# Reading a minibinder interface on RbsR

The binder covers an exposed β-strand edge on the transcriptional repressor RbsR from Rhodobacterales, together with the leucine-rich helices on either side and a few nearby charges. The structures and binding effects described here all come from prediction, and none has been measured.

Target sequence: MADRPSGTNFVDTLRAEFAGLAAGTRVPTIRDVAARYSISQFSVQRAFESLKEEGLIQSFVGRGSFIAGGDQSHSTDIAGRGARVLIISHSTPSSRGTEITLLLQAALLEGGHKPICVSYADVSDLHDLLGKGGFDVCVLQPRRSILPVEALALLKSKARHMIVEGRQLEFLDVDVIVRNRAKSIALALRHLRELGHERIGLLTESLDAAAGYAEIENLYSQYFASSLDQPEPLILRVNSETVEVGGGEEIGAAMTKELAGRTSKPSAYIVSGRFKADDIRKGFSIAGLDVPGDVNIVHLRAHEALSGQGASLTTVGRRADHVASGIVDIVNWRLANPNEPAGLVLDDPSLVKGNSTCPFSGN

Starting binder: DPDDPDISITLVAYTDDPEEAREAIEEALEDFDLDIDVDDEELDEAIEEAVENLNDDGGSDPIGRSTIIGDNPLIVITVFRR

Backbone model:
């Protein structure tokens, strides 16, 4: 009778088994692995999540999981001496988008590819610049821009393959990587509830169609609609046109107005948007709320490389390097599998505990 | 307008050696055949500055070092440590 692996031993068992497989190989499903080793699907799922965090496998929605490429395994067989990768980013200011682009370029170079990055404000400027095209892969970062079909058609005509980061495009058959927003809200709520918070508000940007903030708001609302033990949800919307200039004052004003006249107030907020941590703290301070003493905060944004700035917020987000490595994995997979249907990768967030959350103490 | 360019192009090299960086950047310009006009002396100076900044050990683990030339298109030269 075969030994049944433990949790830690099981991840090591899968790692060793998968290490012998070539990049791009399909791994068994969670169901198949659970049956083979006689363990719960939950345990297998957690092992797969660990392997994904280590960069050993990549998952595609509805398509399963694949061995993530070492950077050398396919470059000589498929593209000869690496692929010519065009990275196209809309010029909308985005510190996180810029970080992803820089990490992507470094990861592509390390993988033996030849990246070039072009930033644009207007699609009409790209036509003459890109000339004949002939790129192997185009990686598009549309950011918050309106993305006309003409722009997509132009870019698709310049490269053999196209990958879009940050936005799902239903009418185009292209590879996509986007944030797993359902997991983002679930991790934030679970953390706060495990700390004893029951009244949890949402603070969000008011203009968010391109950045998926509407999806977060809907997921938050659905959570409370399905939880009969909770008060009605509280959603505070801050005008995104002013977030970059005076976000703290706008947050403070919104908080002050909303909390006026309430007899029961949230003990925690999930914050969704491009807010800076200092502006979030300032806004709550303007409203007379100390963080975490009076109110807890979970920010739905990956922890930025901010050090020496004082206390860090608890965050749930996707790491920029994780997104970059995920894109490289899709590039390598697509070059090895040019005829496979378009793939969707959900980039899973993680929770990083900061000093903006603590156990609920009651007032 | 350097602060708000219509087009920005980033050329990269994965090396801390200025000659290797120059070869990589020039190869990229040739390989991509973009319709741009880059002043050779300005390009060489930008590459040398980026590599010098990388080698100054000011950021032992940051993401690359960049220098900027031109204004529209804005040309960004970025070098990464091996």
């Amino acid at each position: 009778m075969a030994d049944r692996p433990s949790g830690t031993n099981f991840v090591d068992t899968l790692r060793a088994e998968f290490a012998g497989l070539a990049a791009g190989t399909r791994v068994p499903t969670i169901r198949d692995v659970a049956a083979r080793y006689s363990i719960s699907q939950f345990s297998v799922q957690r092992a797969f999540e660990s392997l994904k965090e280590e960069g050993l496998i990549q998952s595609f929605v509805g398509r399963g999981s694949f061995i993530a490429g070492g950077d050398q395994s396919h470059s000589t067989d498929i593209a000869g001496r690496g692929a010519r990768v065009l990275i196209i980013s809309h010029s909308t200011p985005s510190s996180r988008g810029t970080e992803i682009t820089l990490l992507l370029q470094a990861a592509l170079l390390e993988g033996g590819h030849k990246p070039i990055c072009v930033s644009y404000a207007d699609v009409s400027d790209l036509h003459d610049l890109l000339g004949k095209g002939g790129f192997d892969v185009c990686v598009l970062q549309p950011r918050r821009s309106i993305l006309p079909v003409e722009a997509l058609a132009l870019l698709k005509s310049k490269a053999r393959h196209m990958i879009v980061e940050g936005r799902q495009l239903e009418f185009l058959d292209v590879d996509v990587i986007v944030r797993n927003r359902a997991k983002s809200i679930a991790l934030a709520l679970r953390h706060l509830r495990e700390l004893g918070h029951e009244r949890i508000g949402l603070l969000t940007e008011s203009l968010d169609a391109a950045a998926g903030y509407a999806e977060i708001e809907n997921l938050y609302s659905q959570y409370f609609a399905s939880s009969l033990d909770q008060p009605e949800p509280l959603i505070l919307r801050v005008n995104s046109e002013t977030v970059e200039v005076g976000g703290g004052e706008e947050i403070g004003a919104a908080m002050t107005k909303e909390l006026a006249g309430r007899t029961s107030k949230p003990s925690a907020y999930i914050v969704s948007g491009r807010f800076k941590a200092d502006d979030i703290r300032k806004g709550f301070s303007i409203a007379g709320l100390d963080v975490p003493g009076d109110v807890n905060i979970v920010h739905l944004r990956a922890h930025e490389a901010l050090s020496g700035q004082g206390a860090s917020l608890t965050t749930v987000g996707r790491r920029a390097d994780h997104v970059a490595s995920g894109i490289v994995d899709i590039v390598n997979w697509r070059l090895a599998n040019p005829n496979e249907p378009a793939g969707l990768v959900l980039d899973d967030p993680s929770l990083v505990k900061g000093n903006s959350t603590c156990p609920f103490s009651g007032n | 307008d350097p602060d708000d360019p219509d087009i920005s192009i980033t050329l990269v090299a994965y090396t801390d050696d200025p000659e290797e960086a120059r070869e990589a950047i020039e190869e990229a310009l040739e390989d991509f055949d973009l319709d741009i006009d880059v002043d050779d002396e300005e390009l060489d100076e930008a590459i040398e500055e980026a590599v010098e900044n990388l080698n100054d050990d000011g950021g032992s683990d940051p993401i690359g070092r960049s220098t900027i030339i031109g204004d529209n298109p804005l040309i960004v030269i970025t070098v990464f440590r091996r």

Residues numbered up to 82 belong to the binder, and higher numbers to the target. At the start, the binder's first strand pairs with target C117, S119 and A121, while its first helix lies against R84 and K114. Each candidate is made from, and compared with, the best design so far, called the incumbent.

## The first strand and its surroundings

What comes of I9->Y/T10->D/V12->L/D35->W?

Result: The candidate is a far poorer predicted binder, with no reliable placement on the target. In the incumbent, I9 touches I116 and L129, T10 pairs with C117, and V12 sits among Q105, L109 and P115. Loop residue D35 only grazes the target. Extra bulk may crowd the paired strand, though no single swap can be blamed.

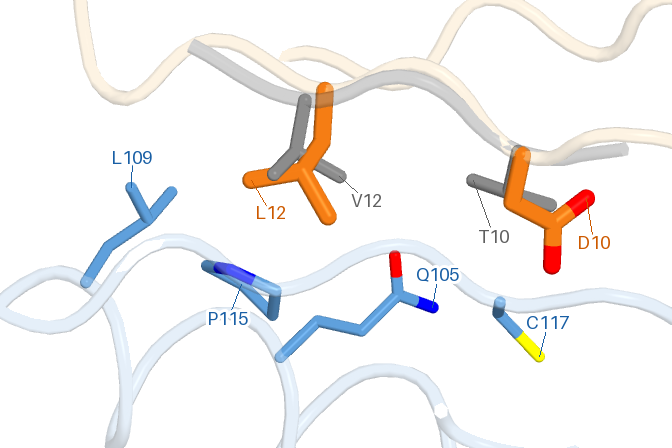
V12->L and T10->D near target Q105, L109, P115 and C117, with old side chains gray, new ones orange and the target blue. The close-ups each come from a single predicted structure, whose polar contacts are dashed; a bond that most other predictions lack is treated as absent in the text.

How does D6->I/A13->I/F32->N fare?

Result: The modelled interface deteriorates sharply, and the binding position becomes uncertain. Helix residue F32 had rested against R84, P115, I116 and F135, a patch that asparagine may be too small and polar to cover. The strand swaps could also matter: D6 paired with A121, and A13 just reached L109.

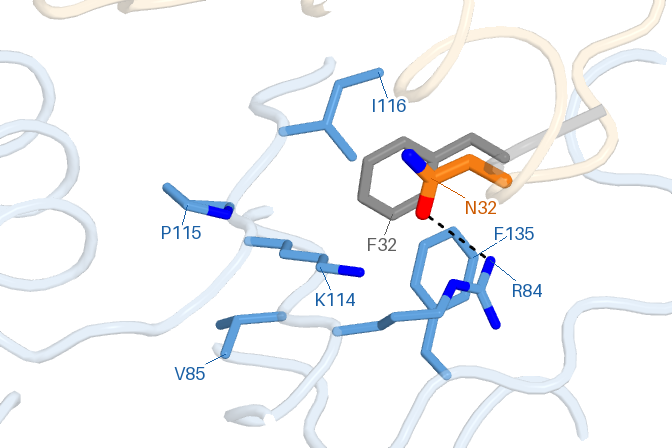
F32->N beside target R84, K114, I116 and F135.

What does V76->I do in the third strand?

Result: Predicted binding is essentially unchanged, and the incumbent stays. Neither side chain holds a steady target contact. Binder F80 loses touch with L109, apparently at little cost.

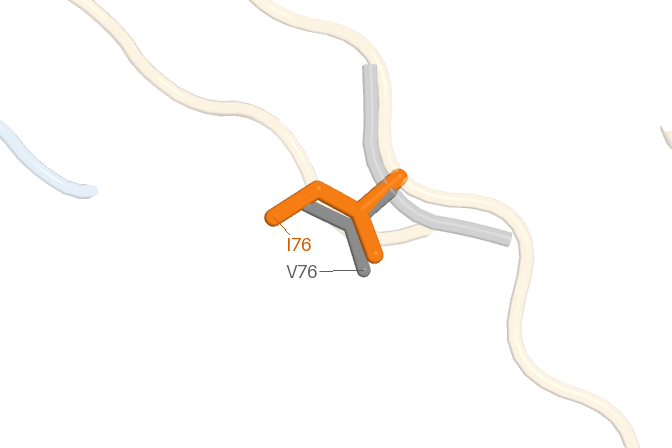
V76->I, with no target residue near enough to draw.

## The helix and the strand beside it

What follows from D6->K/A28->L/F32->H/D71->N?

Result: This is a better predicted binder and becomes the incumbent. K6 keeps the backbone bond to A121 and lies against D125, replacing an acid that probably repelled it. In the helix, L28 gains contact with K114. H32 keeps a ring against I116 and F135 while adding hydrogen bonds to R84 and the K114 backbone. N71 has no steady contact, and binder E27 loses its salt bridge to K114. The gain belongs to the set.

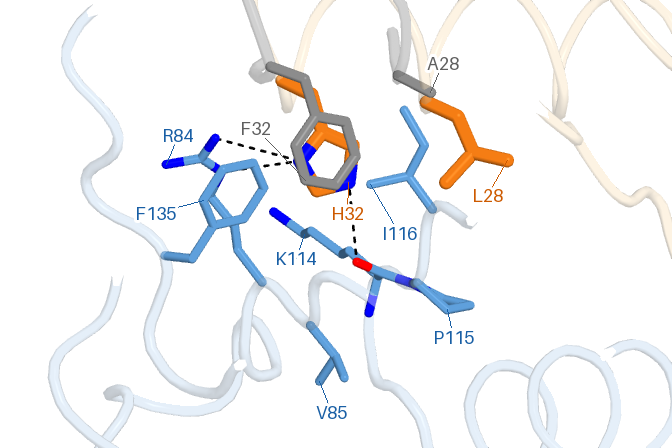
F32->H and A28->L near target R84, K114, I116 and F135.

Where does K6->T/I7->Q/L34->N/F80->M lead?

Result: To a much poorer predicted binder that finds no dependable pose. K6 had touched D125, I7 Y120 and D125, L34 I116, and F80 L102 and A106. Polar replacements for I7 and L34 plausibly weaken hydrophobic packing, but their effects cannot be separated from the rest.

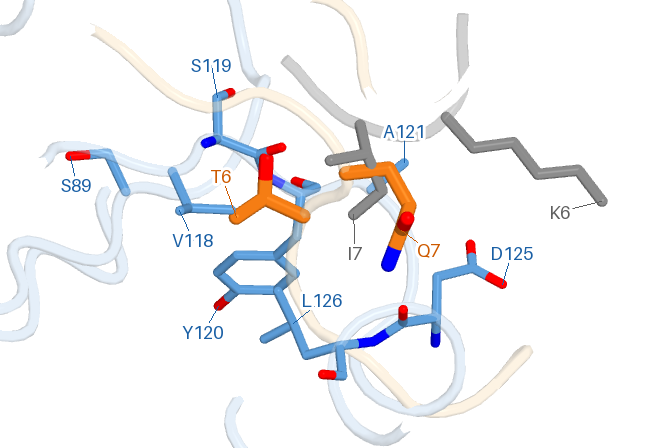
I7->Q and K6->T, laid onto the earlier pose, near target Y120, A121 and D125.

What happens with K6->M/I7->M/S8->A/V12->K, all in the first strand?

Result: Again the modelled interface deteriorates severely, leaving no trustworthy arrangement. The swaps remove the positive charge beside D125, alter S8 where it pairs with S119, and put a long, charged chain where V12 met Q105 and L109. Losing the β-branched I7 and V12 may also destabilize the strand.

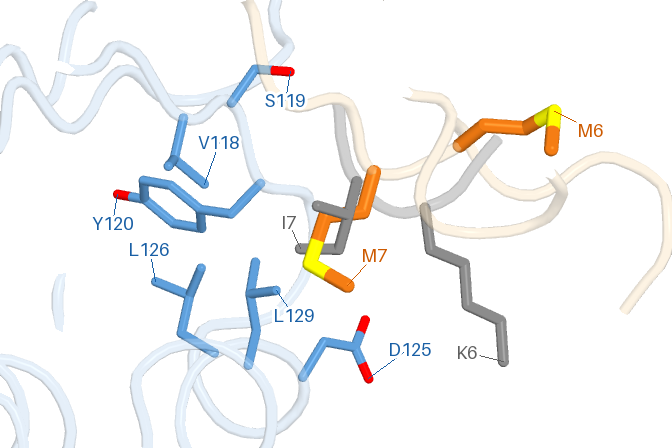
I7->M and K6->M near target Y120, D125 and L129.

And T10->H/L28->R/D31->Y/H32->Y?

Result: Predicted binding falls steeply. H10 retains its pairing with C117 and adds a hydrogen bond to S119, but the helix gives up a good deal. Y31 lacks the salt bridge to K114, neither tyrosine hydrogen-bonds to R84, and R28 loses the leucine's contact with K114. This basic patch seems to prefer the earlier acid and histidine.

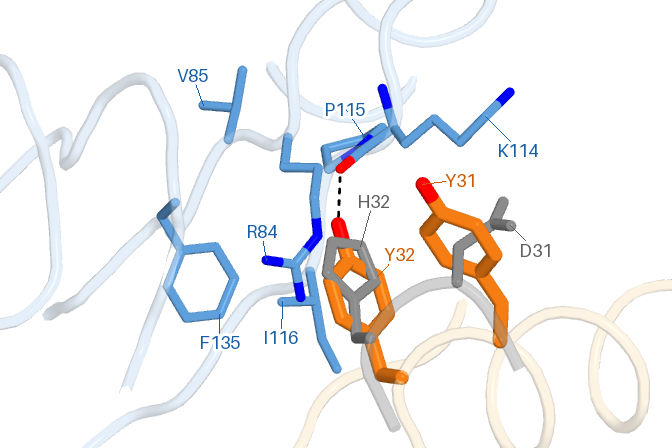
H32->Y and D31->Y beside target R84, K114 and I116.

## The face toward the target helices

How does the interface respond to Y14->M/I69->V/N72->K?

Result: The modelled interface improves, and these swaps are carried forward. In the loop, Y14 only brushed E110, whereas flexible M14 settles against A106 and E110. Positions 69 and 72, on the second and third strands, previously lacked steady contacts. Now V69 meets L103 and A106, and K72 forms a salt bridge with E110. Elsewhere, binder I7, L34 and D35 engage L129 while some contacts with E99 and L102 disappear, suggesting a small reseating.

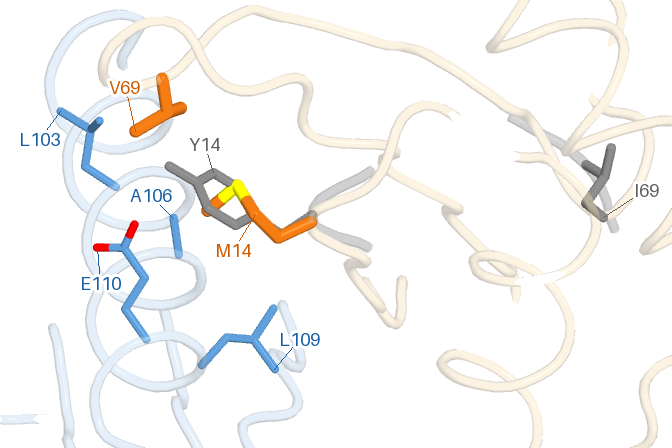
Y14->M and I69->V near target L103, A106 and E110.

What is the effect of V12->R/M14->S/D31->E?

Result: A far poorer predicted binder emerges, in a shifted pose. R12 touches L102 instead of Q105 and L109, and little S14 loses the methionine's hold on A106 and E110. E31 keeps its charge but only skims K114, with no salt bridge. That loss could reflect either the longer side chain or the overall shift.

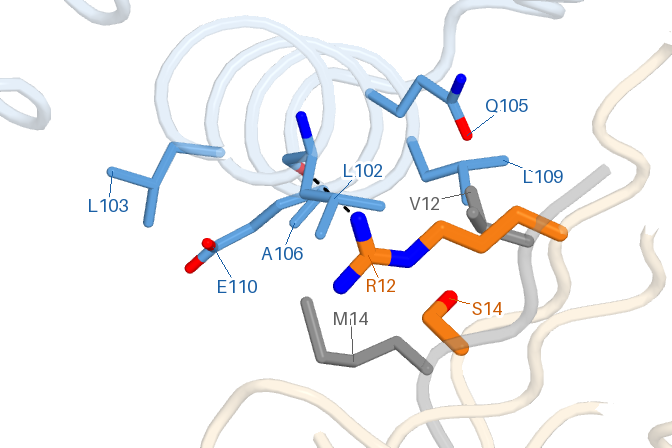
V12->R and M14->S near target L102, Q105, A106, L109 and E110.

What about S8->Y, in the first strand?

Result: The prediction holds level, so S8 stays. Tyrosine preserves the backbone bond to S119 and adds side-chain contact with it. The pairing seems to matter more here than the extra surface.

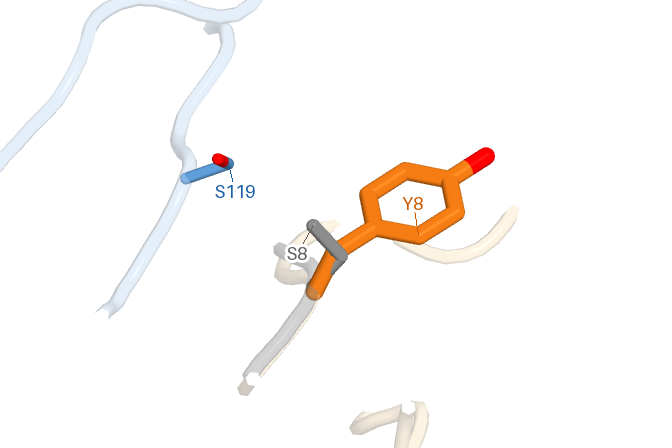
S8->Y beside target S119.

How does V12->R/M14->S/D33->N compare?

Result: The modelled interface deteriorates greatly. None of the new residues keeps a steady target contact, though loop residue D33 had only grazed K132 anyway. Binder K72 loses its salt bridge to E110, and V69 leaves L103. Since D31 is unchanged this time, the shared R12/S14 pair is the likely cause in both candidates.

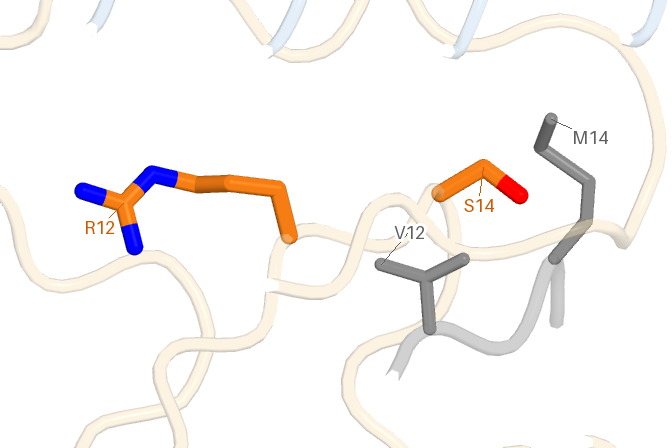
V12->R and M14->S, with the old binder laid onto the new pose and no target residue near enough to draw.

What does I7->R/V12->A/L34->M bring?

Result: Predicted binding stays about even, and the incumbent remains. R7 keeps contact with L129 and forms salt bridges to D125 and D128. Meanwhile A12 keeps Q105 but loses L109, M34 keeps I116 but loses L129 and L130, and binder D35 drops its backbone bond to L129. Better charge pairing may be offsetting thinner packing.

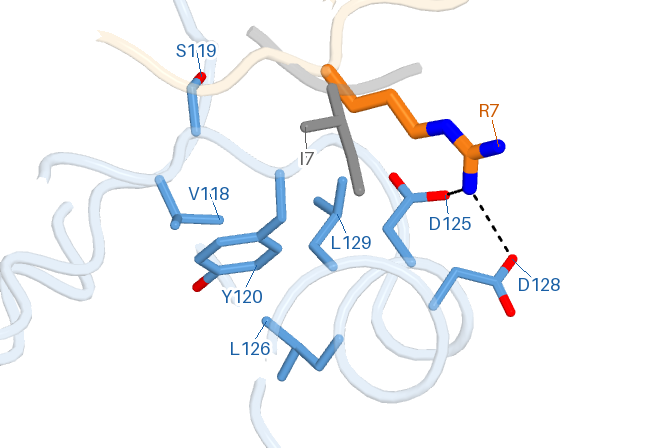
I7->R near target D125, D128 and L129.

## Strand ends and connecting loops

What does A13->L do at the end of the first strand?

Result: This swap alone gives a much poorer predicted binder. Alanine lightly touched L109, while leucine makes no steady target contact. Binder M14 gains L109 and L34 loses L129. These modest changes hardly explain the drop; the larger side chain may disturb the binder's own packing.

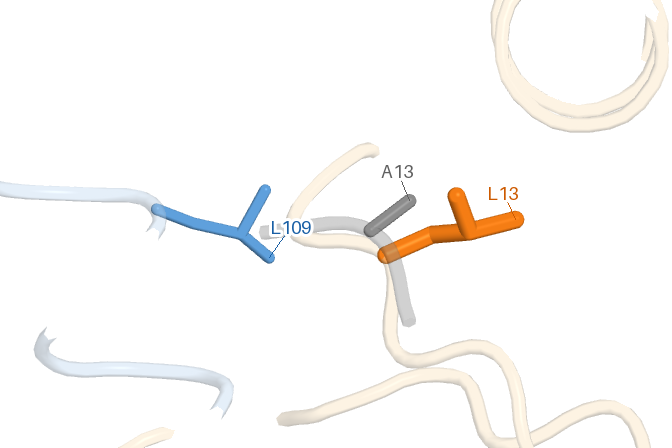
A13->L near target L109.

What comes of the loop swap I63->A?

Result: The modelled interface improves, making this the new incumbent. I63 touched L102 and L103 in the starting design, but by now has no steady target contact, and neither does alanine. The contacts do not explain the gain.

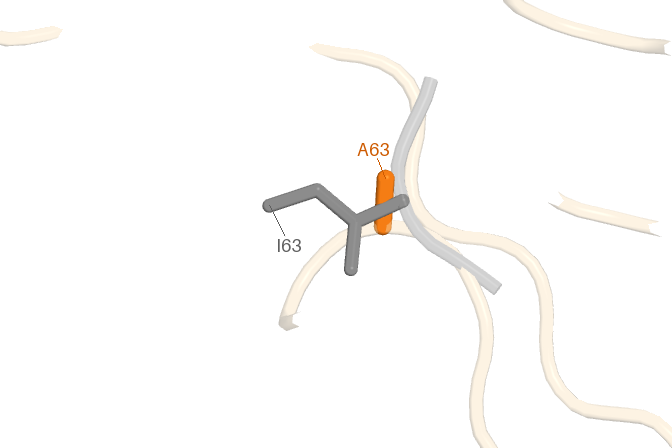
I63->A, with no target residue near enough to draw.

How does S8->A/L28->F/D35->P/V69->L fare?

Result: It is a considerably poorer predicted binder. A8 still pairs with S119, but F28 trades K114 for P115, and L69 keeps L103 while losing A106. P35 touches L129 without the former backbone hydrogen bond, perhaps because proline has no amide hydrogen and restricts the loop. New contacts along the first strand do not compensate, and the responsible swap is unresolved.

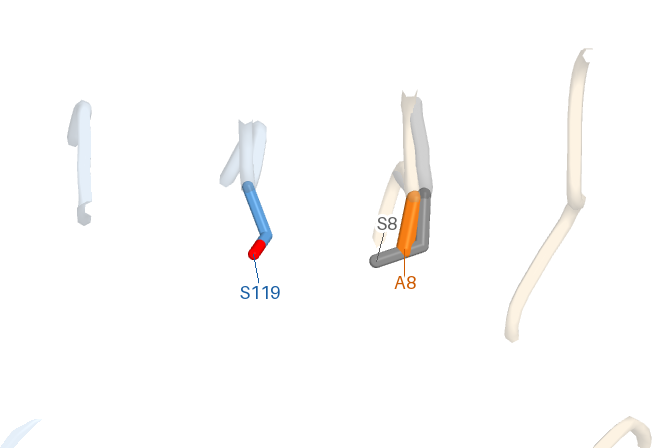
S8->A beside target S119.

What happens with A13->M?

Result: Predicted binding declines, so the incumbent stands. Methionine, like alanine, only brushes L109. Binder M14 loses A106, and L34 and R81 lose L129. Together with the leucine result, this suggests that position 13 has little room, with flexible methionine perhaps easier to accommodate.

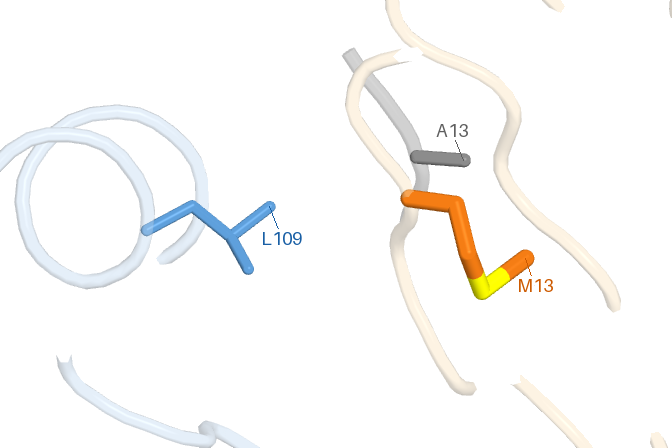
A13->M near target L109.

## The whole interface

The best design carries D6->K/Y14->M/A28->L/F32->H/I63->A/I69->V/D71->N/N72->K. It is a far better predicted binder than the start, with a confidently modelled interface.

Its sequence: DPDDPKISITLVAMTDDPEEAREAIEELLEDHDLDIDVDDEELDEAIEEAVENLNDDGGSDPAGRSTIVGNKPLIVITVFRR

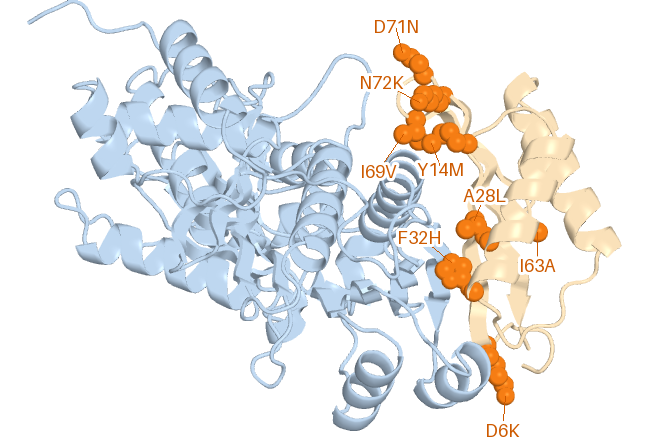
The final complex, with the target pale blue, the binder pale orange and side chains that differ from the start as orange spheres.

The predictions favor a strand paired with target C117 and S119 through the backbones of binder T10 and S8. Around it, hydrophobic I9, L11 and L34 cover I116, while I7, I9 and L34 meet L129, which also hydrogen-bonds to the backbone of D35.

They also favor complementary chemistry at the edges: K6 beside D125, K72 opposite E110, and L28, acidic D31 and the hydrogen-bonding ring of H32 against the R84/K114 patch. Along the helix bearing L103, A106 and L109, they favor compact V12 and V69 and flexible, nonpolar M14. Most of these preferences come from combined swaps, whereas alanine at 13 and at 63 is supported by single ones.

The clearest things to avoid are bulk at position 13 and the combination of arginine at 12 with serine at 14. More tentatively, the predictions discourage other large residues at 12, giving up the D31 salt bridge, and proline at 35.